The target was a type II toxin-antitoxin system mRNA interferase toxin of the RelE/StbE family, from Bacteria candidate phyla.

Target sequence: MNKDQQKVDYSKTFDKQLRKSPLKIKIAFRRRLELFLQNSFHPILNNHPLSGKLAGYRSINITGDWRAIYSKANNTKGDTLIVFEMIGTHSQLYKN

Starting minibinder sequence: DPIDAAFLAFLAAIDQDDDDDDEEEPNGAVAVLERARRRGRRYRSNPAFAAFVSALRRSRSSSQ

Modelled complex:
């Protein structure tokens, strides 16, 4: 049996944040996405759900204090859609 | 290197967007994602990113 058929995309906000990020973060995201596609729960990703007002989103580690927030949804056919919503440092993402 | 080439194409594509929304940065994730939730889900549907993801999947030697 095949595992989930995963489609991966990104939001306009993620686009802007990645574009503005340092080159080292762009390269790290490439590496973490590769790992994510092999095993989304690889320990180095620290993949975990967010809570409270961010319920329904998940976080993975990119490098250092940089994180990516993504959402995961299934359509009625059982296909999985993963959308990277934001990328930034912990302080950028969780400041008020 | 086909993976690196696909990644560079993705990076080039994110440089070309038109910035038609107001800048809401440096707002935190709560503000940004609650606004996005109210507007509904938006996908970029970027072919360069899809090609990059496909190249990464093909490089795996074991399970999918």
């Amino acid at each position: 049996m095949n595992k989930d058929q995963q489609k991966v995309d990104y939001s306009k906000t993620f686009d802007k944040q990645l574009r503005k990020s340092p080159l080292k973060i762009k390269i790290a995201f490439r590496r973490r996405l590769e790992l994510f596609l092999q095993n989304s729960f690889h320990p180095i990703l620290n993949n975990h759900p967010l809570s409270g007002k961010l319920a329904g989103y998940r976080s993975i580690n990119i490098t250092g204090d940089w994180r990516a927030i993504y959402s995961k949804a299934n359509n009625t056919k059982g296909d999985t859609l993963i959308v990277f919503e934001m990328i930034g440092t912990h302080s950028q993402l969780y400041k008020n | 290197d086909p993976i690196d080439a696909a990644f560079l194409a993705f990076l080039a594509a994110i440089d070309q967007d038109d910035d038609d929304d107001d800048e809401e940065e440096p707002n935190g994730a709560v503000a940004v994602l609650e606004r996005a939730r109210r507007r509904g889900r938006r996908y970029r549907s970027n072919p360069a990113f899809a090609a990059f993801v496909s190249a990464l999947r093909r490089s795996r030697s074991s399970s999918q």

All structures and binding outcomes below were computed predictions, not measurements.

## Trial 1: V53→I/L56→N

In binder helix 3, V53 lay against target V8 and L37, and L56 against target L33, E34 and L37. V53→I/L56→N was predicted to make binding far weaker than in the running best, then the starting design. No reliable pose emerged. Polar asparagine probably suited this greasy patch poorly, though the bulkier isoleucine may have contributed.

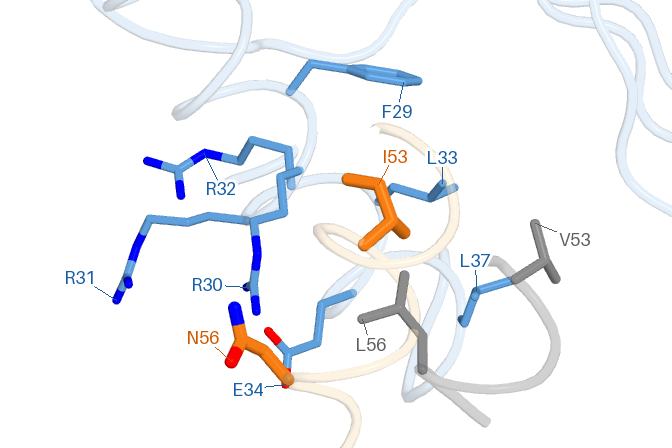
V53→I/L56→N laid onto the earlier pose near target L33, E34 and L37, with old side chains gray, new ones orange and target residues blue. In every panel, a dashed line is a polar contact in that particular model; the text counts only contacts that most of the models share.

## Trial 2: A29→T/R44→K

Binder A29, in helix 2, touched target L54, M86 and L93. Loop residue R44 paired backbones with target Y10 and salt-bridged target D15. Modelled target engagement was comparable to the running best. T29 still hydrogen-bonded to the L93 backbone and K44 kept the salt bridge, so similar chemistry probably did similar work.

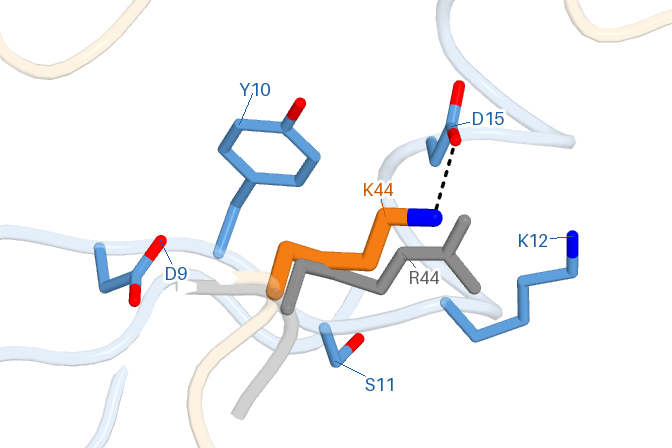
R44→K beside target Y10, K12 and D15.

## Trial 3: D4→K/F7→L/L11→R/R37→E

In binder helix 1, D4 salt-bridged target R30, F7 covered target K26 and R30, and L11 met K26. In helix 2, R37 contacted target A55 and Y57. Judged against the running best, the predicted hold was far looser. The variant could not be placed reliably. Positive charges facing K26 and R30 were plausibly repelled, but no mutation was tested alone.

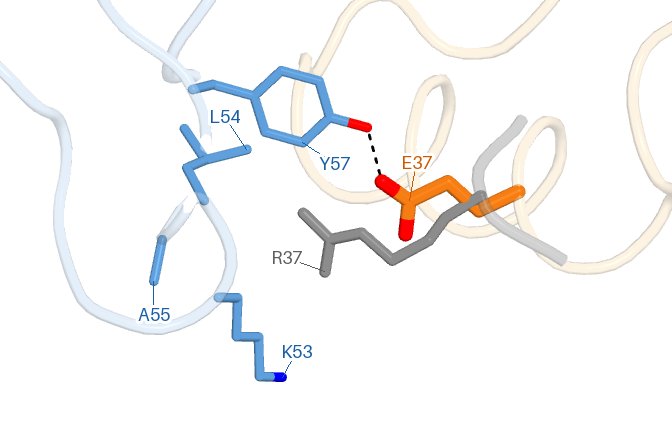
R37→E beside target K53, A55 and Y57.

## Trial 4: F7→W/I14→T/N27→F/E34→T

Binder F7 rested on target K26 and R30, and I14 on target Y10, D15, L18 and R19. Binder N27 grazed target Q92 and K95, while binder E34 met target K53. The mutations left predicted affinity about as it was. W7 reached target L18 and F29 and hydrogen-bonded to the K26 backbone, whereas the other new residues made only marginal contact. Gains and losses may have cancelled.

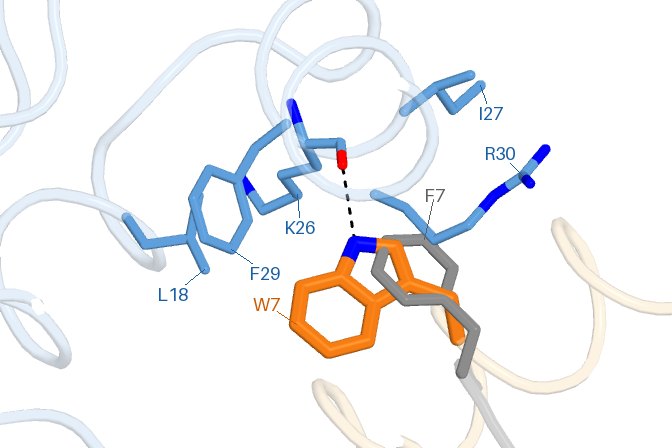
F7→W among target L18, K26, F29 and R30.

## Trial 5: G28→N/S45→T

In the binder's loops, G28 skimmed target Q92, L93 and K95, and the S45 backbone hydrogen-bonded to target D9. Compared with the running best, the variant showed little change in computed affinity. N28 stayed peripheral and T45 only brushed D9, suggesting that this hydrogen bond mattered little here.

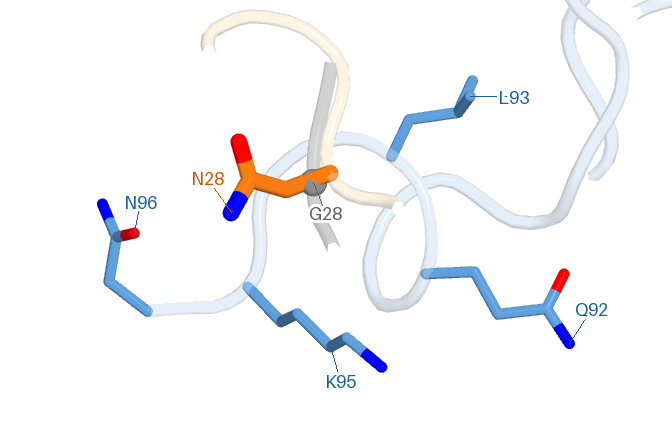
G28→N near target Q92, L93, K95 and N96.

## Trial 6: D18→E/E25→K/R42→K/V53→D

Binder loop residues D18 and E25 had no lasting contacts, and R42 grazed target S11. Binder V53 sat on target V8 and L37. In short, worse binding was expected. With no dependable pose, the cause remained uncertain, but a carboxylate against hydrophobic side chains was a likely burden.

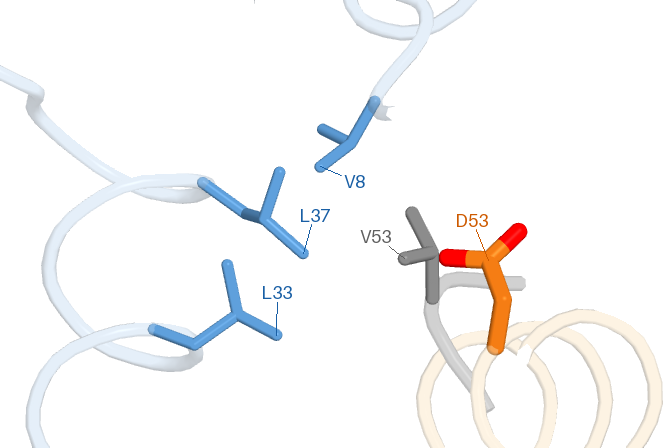
V53→D near target V8, L33 and L37.

## Trial 7: Y43→P

Binder loop residue Y43 leaned on target L81 and V83. Proline was predicted to leave the binder about as potent as the running best. P43 touched target D9 and V83, and a stiffer loop may have offset losing the aromatic ring.

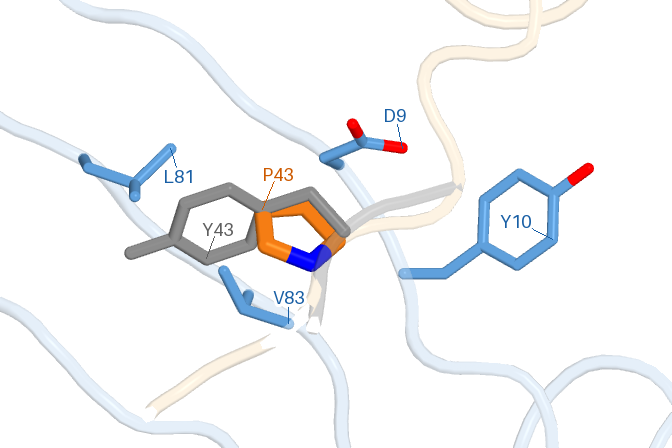
Y43→P beside target D9, L81 and V83.

## Trial 8: F7→V/D21→E

Binder F7 lay across target K26 and R30, while loop residue D21 scarcely reached target K16. Predicted engagement fell far below the running best, and no trustworthy pose was found. Valine was probably too short to cover the aliphatic stems of K26 and R30, although D21→E could not be excluded.

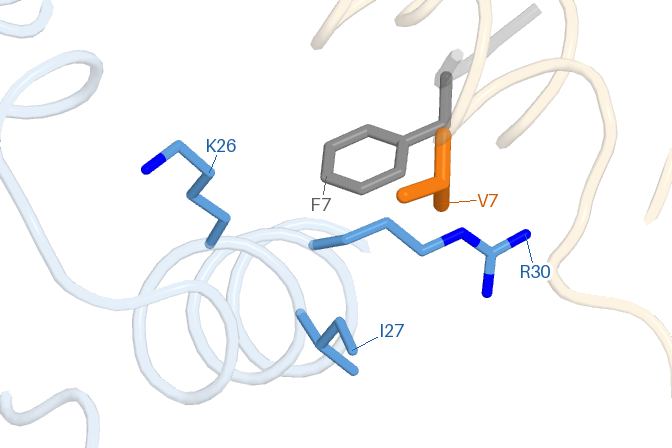
F7→V near target K26, I27 and R30.

## Trial 9: F7→R/E34→D/Y43→D/F49→W

Binder F49, in helix 3, nestled among target V8, D9, Y10 and L33. Binder F7 met target K26 and R30, binder E34 met target K53, and binder Y43 met target L81 and V83. The modelled hold was much looser than the running best's, with no settled pose. Charge repulsion at position 7 or crowding at 49 could have been responsible.

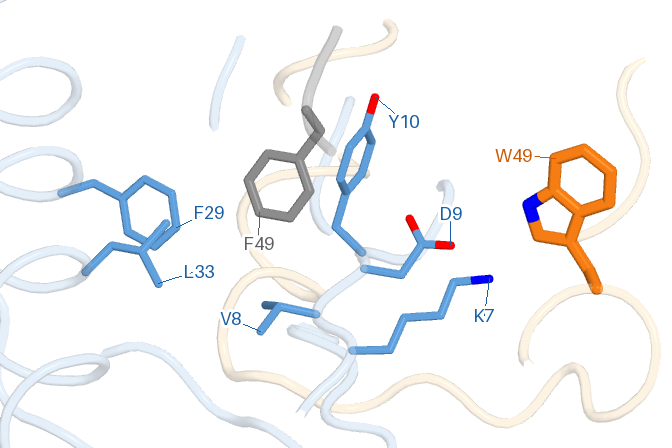
F49→W laid onto the earlier pose near target V8, Y10, F29 and L33.

## Trial 10: D22→P/L33→I/E34→A/F49→Y

Binder L33, in helix 2, contacted target L54, Y57, I69, E85 and M86. Binder D22 grazed target K16, binder E34 touched target K53, and binder F49 filled the site by target V8 and Y10. The set sharply weakened predicted affinity. No reliable placement resulted. Burying tyrosine's hydroxyl in a largely nonpolar site was one possible cause.

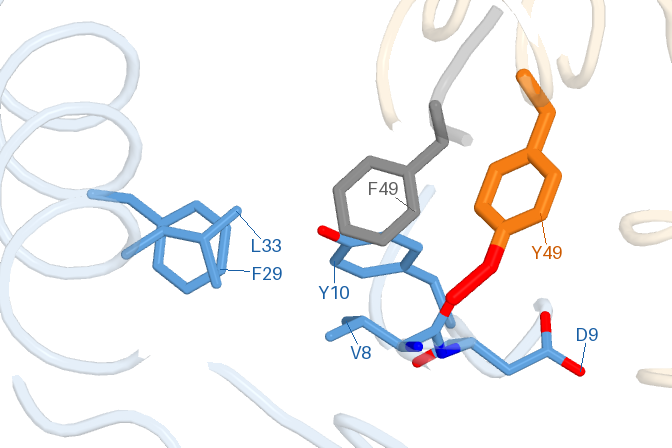
F49→Y near target V8, Y10, F29 and L33.

## Trial 11: Y43→P/S45→R

Binder Y43 rested on target L81 and V83, and the binder S45 backbone bonded to target D9. Compared with the running best, the variant gained predicted affinity, and both mutations were carried forward. P43 touched D9 and R45 kept the backbone bond. Elsewhere, binder F7 reached target I27.

Since Y43→P alone had been neutral, the gain pointed to S45→R, alone or with proline. Arginine may have complemented acidic D9, though no salt bridge appeared.

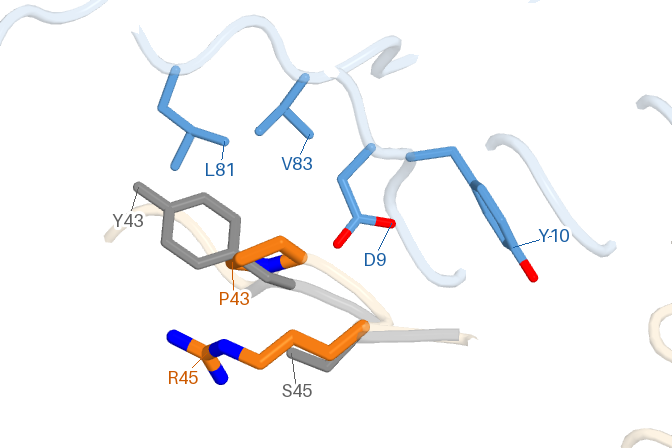
Y43→P/S45→R beside target D9, Y10, L81 and V83.

## Trial 12: L33→I/R60→I

Binder L33 occupied the patch around target L54 and Y57, and R60, in helix 3, touched target Q38. In short, better binding was expected, and this became the running best. I33 kept target L54, Y57 and E85 but lost I69 and M86. I60 added target L37, and binder R37 gained a hydrogen bond to the target K53 backbone. Extending helix 3's hydrophobic face may have helped, but neither mutation was isolated.

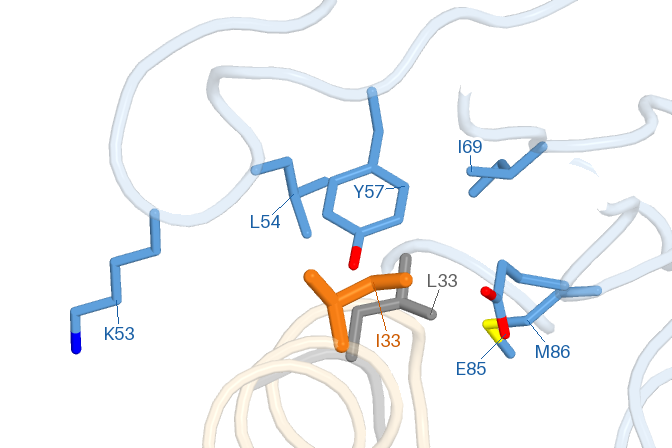
L33→I among target L54, Y57, I69, E85 and M86.

## Trial 13: I3→D/V30→F/V32→M/R41→T

Binder I3 grazed target R30. In helix 2, V30 met target K53 and L54, and V32 met target T13 and M86. Loop residue R41 hydrogen-bonded to target S71 and the L81 backbone. The mutations were predicted to render the binder far less potent than the running best. No dependable pose formed. Larger residues may have crowded helix 2, and threonine probably lacked arginine's reach.

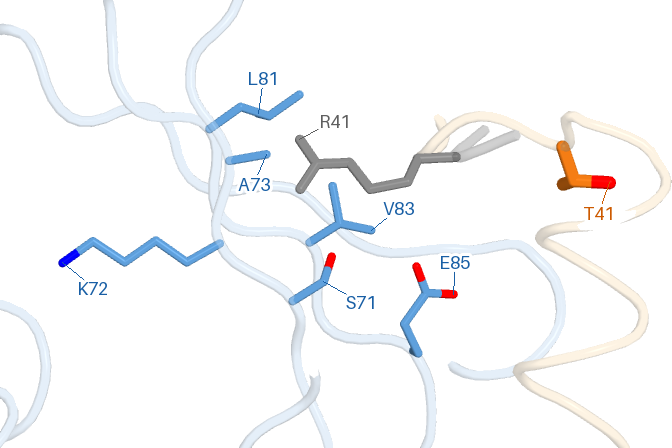
R41→T laid onto the earlier pose near target S71, L81 and V83.

## Trial 14: D4→P/R44→H

Binder D4 salt-bridged target R30, while binder R44 salt-bridged target D15 and paired backbones with target Y10. Computed engagement was greatly reduced relative to the running best. P4 made no lasting contact, and H44 touched target Y10 and K12 without the backbone pairing. Neighbouring binder R41 and R45 also lost hydrogen bonds. Losing both salt bridges and loosening this loop probably explained the drop.

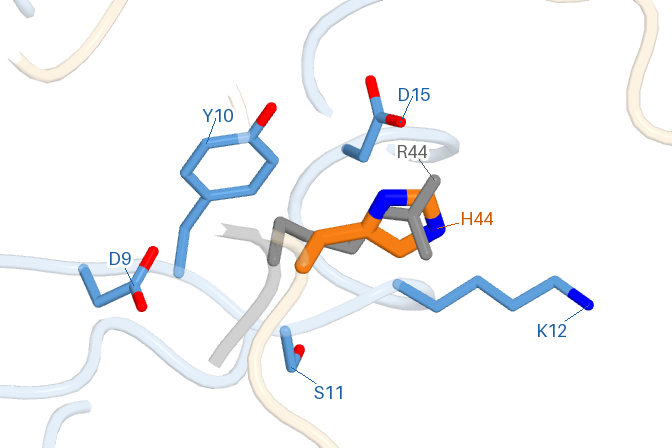
R44→H beside target Y10, K12 and D15.

## Trial 15: I3→V

Binder I3, early in helix 1, only brushed target R30. With valine the predicted hold was firmer than the running best's, and the mutation was kept. V3 settled against R30, and binder D1 gained a salt bridge to it. The smaller side chain perhaps let the helix end approach more closely.

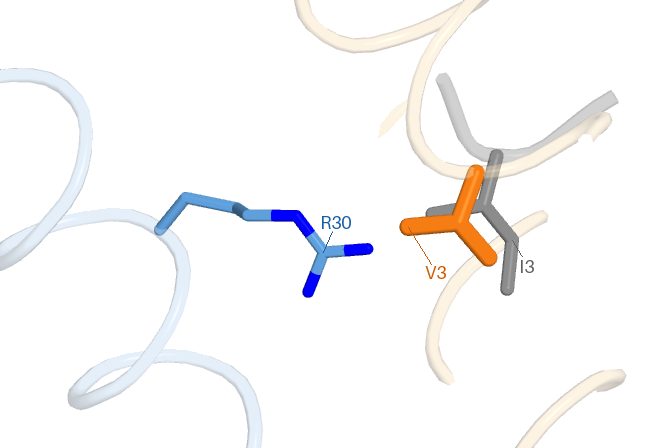
I3→V beside target R30.

## Trial 16: D17→S/N27→Q/N46→S/S61→A

In the binder's loops, N27 skimmed target M86, Q92 and K95, and N46 hydrogen-bonded to target Y10. Binder D17 and S61 had no stable partners. The mutations improved predicted affinity and were all carried forward. S17 hydrogen-bonded to target D15 and R19, S46 touched Y10 without the bond, Q27 stayed marginal and A61 remained free. Replacing an acid near D15 with a neutral hydroxyl was a plausible reason, though untested alone.

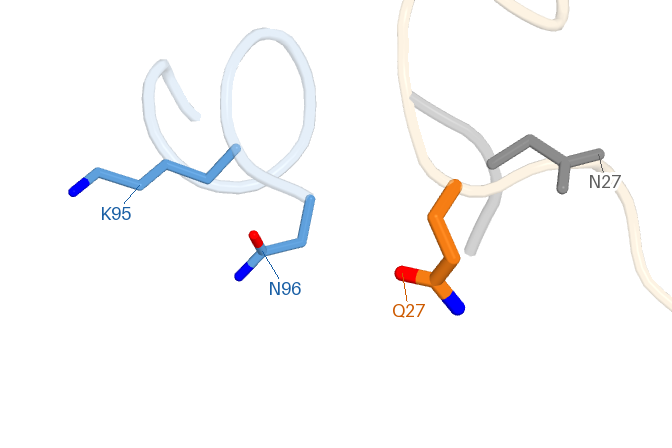
N27→Q near target K95 and N96.

## Trial 17: A36→K

Binder A36, in helix 2, lay just within reach of target Y57 and E85. Compared with the running best, the variant lost predicted affinity and was dropped. K36 salt-bridged E85, but binder I33 lost contact with E85 and binder R37 with Y57. The new charge pair apparently did not repay the disturbed packing.

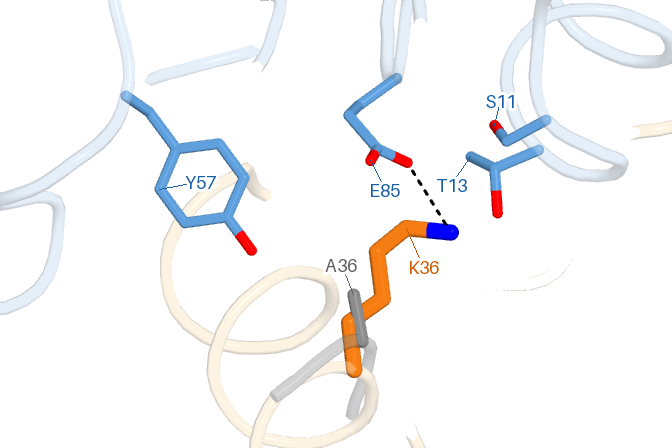
A36→K beside target Y57 and E85.

## What the predictions favored

The overall best came from trial 16 and carried I3→V/D17→S/N27→Q/L33→I/Y43→P/S45→R/N46→S/R60→I/S61→A. It was predicted to bind far better than the start, with a confidently modelled interface.

Final sequence: DPVDAAFLAFLAAIDQSDDDDDEEEPQGAVAVIERARRRGRRPRRSPAFAAFVSALRRSIASSQ

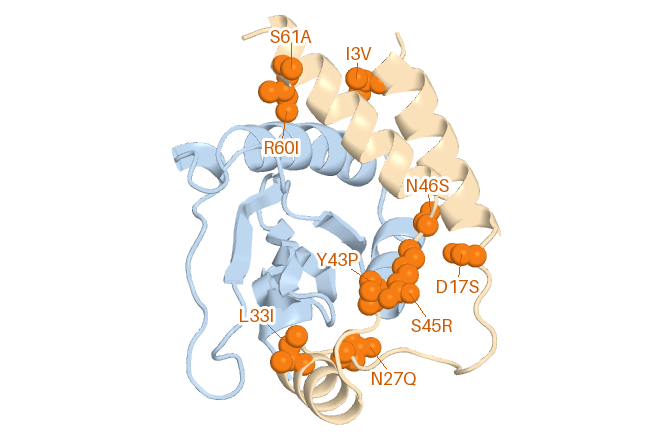
The final complex, with the target pale blue, the binder pale orange and side chains differing from the start as orange spheres.

The predictions favored an aromatic residue at binder position 7 against target K26 and R30, with valine at 3 and an acid at 4 nearby. Binder F10 and I14 covered target L18. Helix 3 presented hydrophobic F49, F52, L56 and I60 to the surface around target V8, L33 and L37, while compact residues at binder 29, 30, 32 and 33 fitted around target L54, Y57 and M86.

In the binder's loops, the favored design had arginine at 41 reaching target S71, a basic residue at 44 and serine at 17 engaging target D15, and arginine at 45 by target D9.

The predictions disfavored lysine at binder 36. They also disfavored variants with polar residues at 53 or 56, nonaromatic residues at 7, larger ones at 30, 32 or 49, or broken salt bridges at 4 and 44, though those warnings all rested on combined mutations.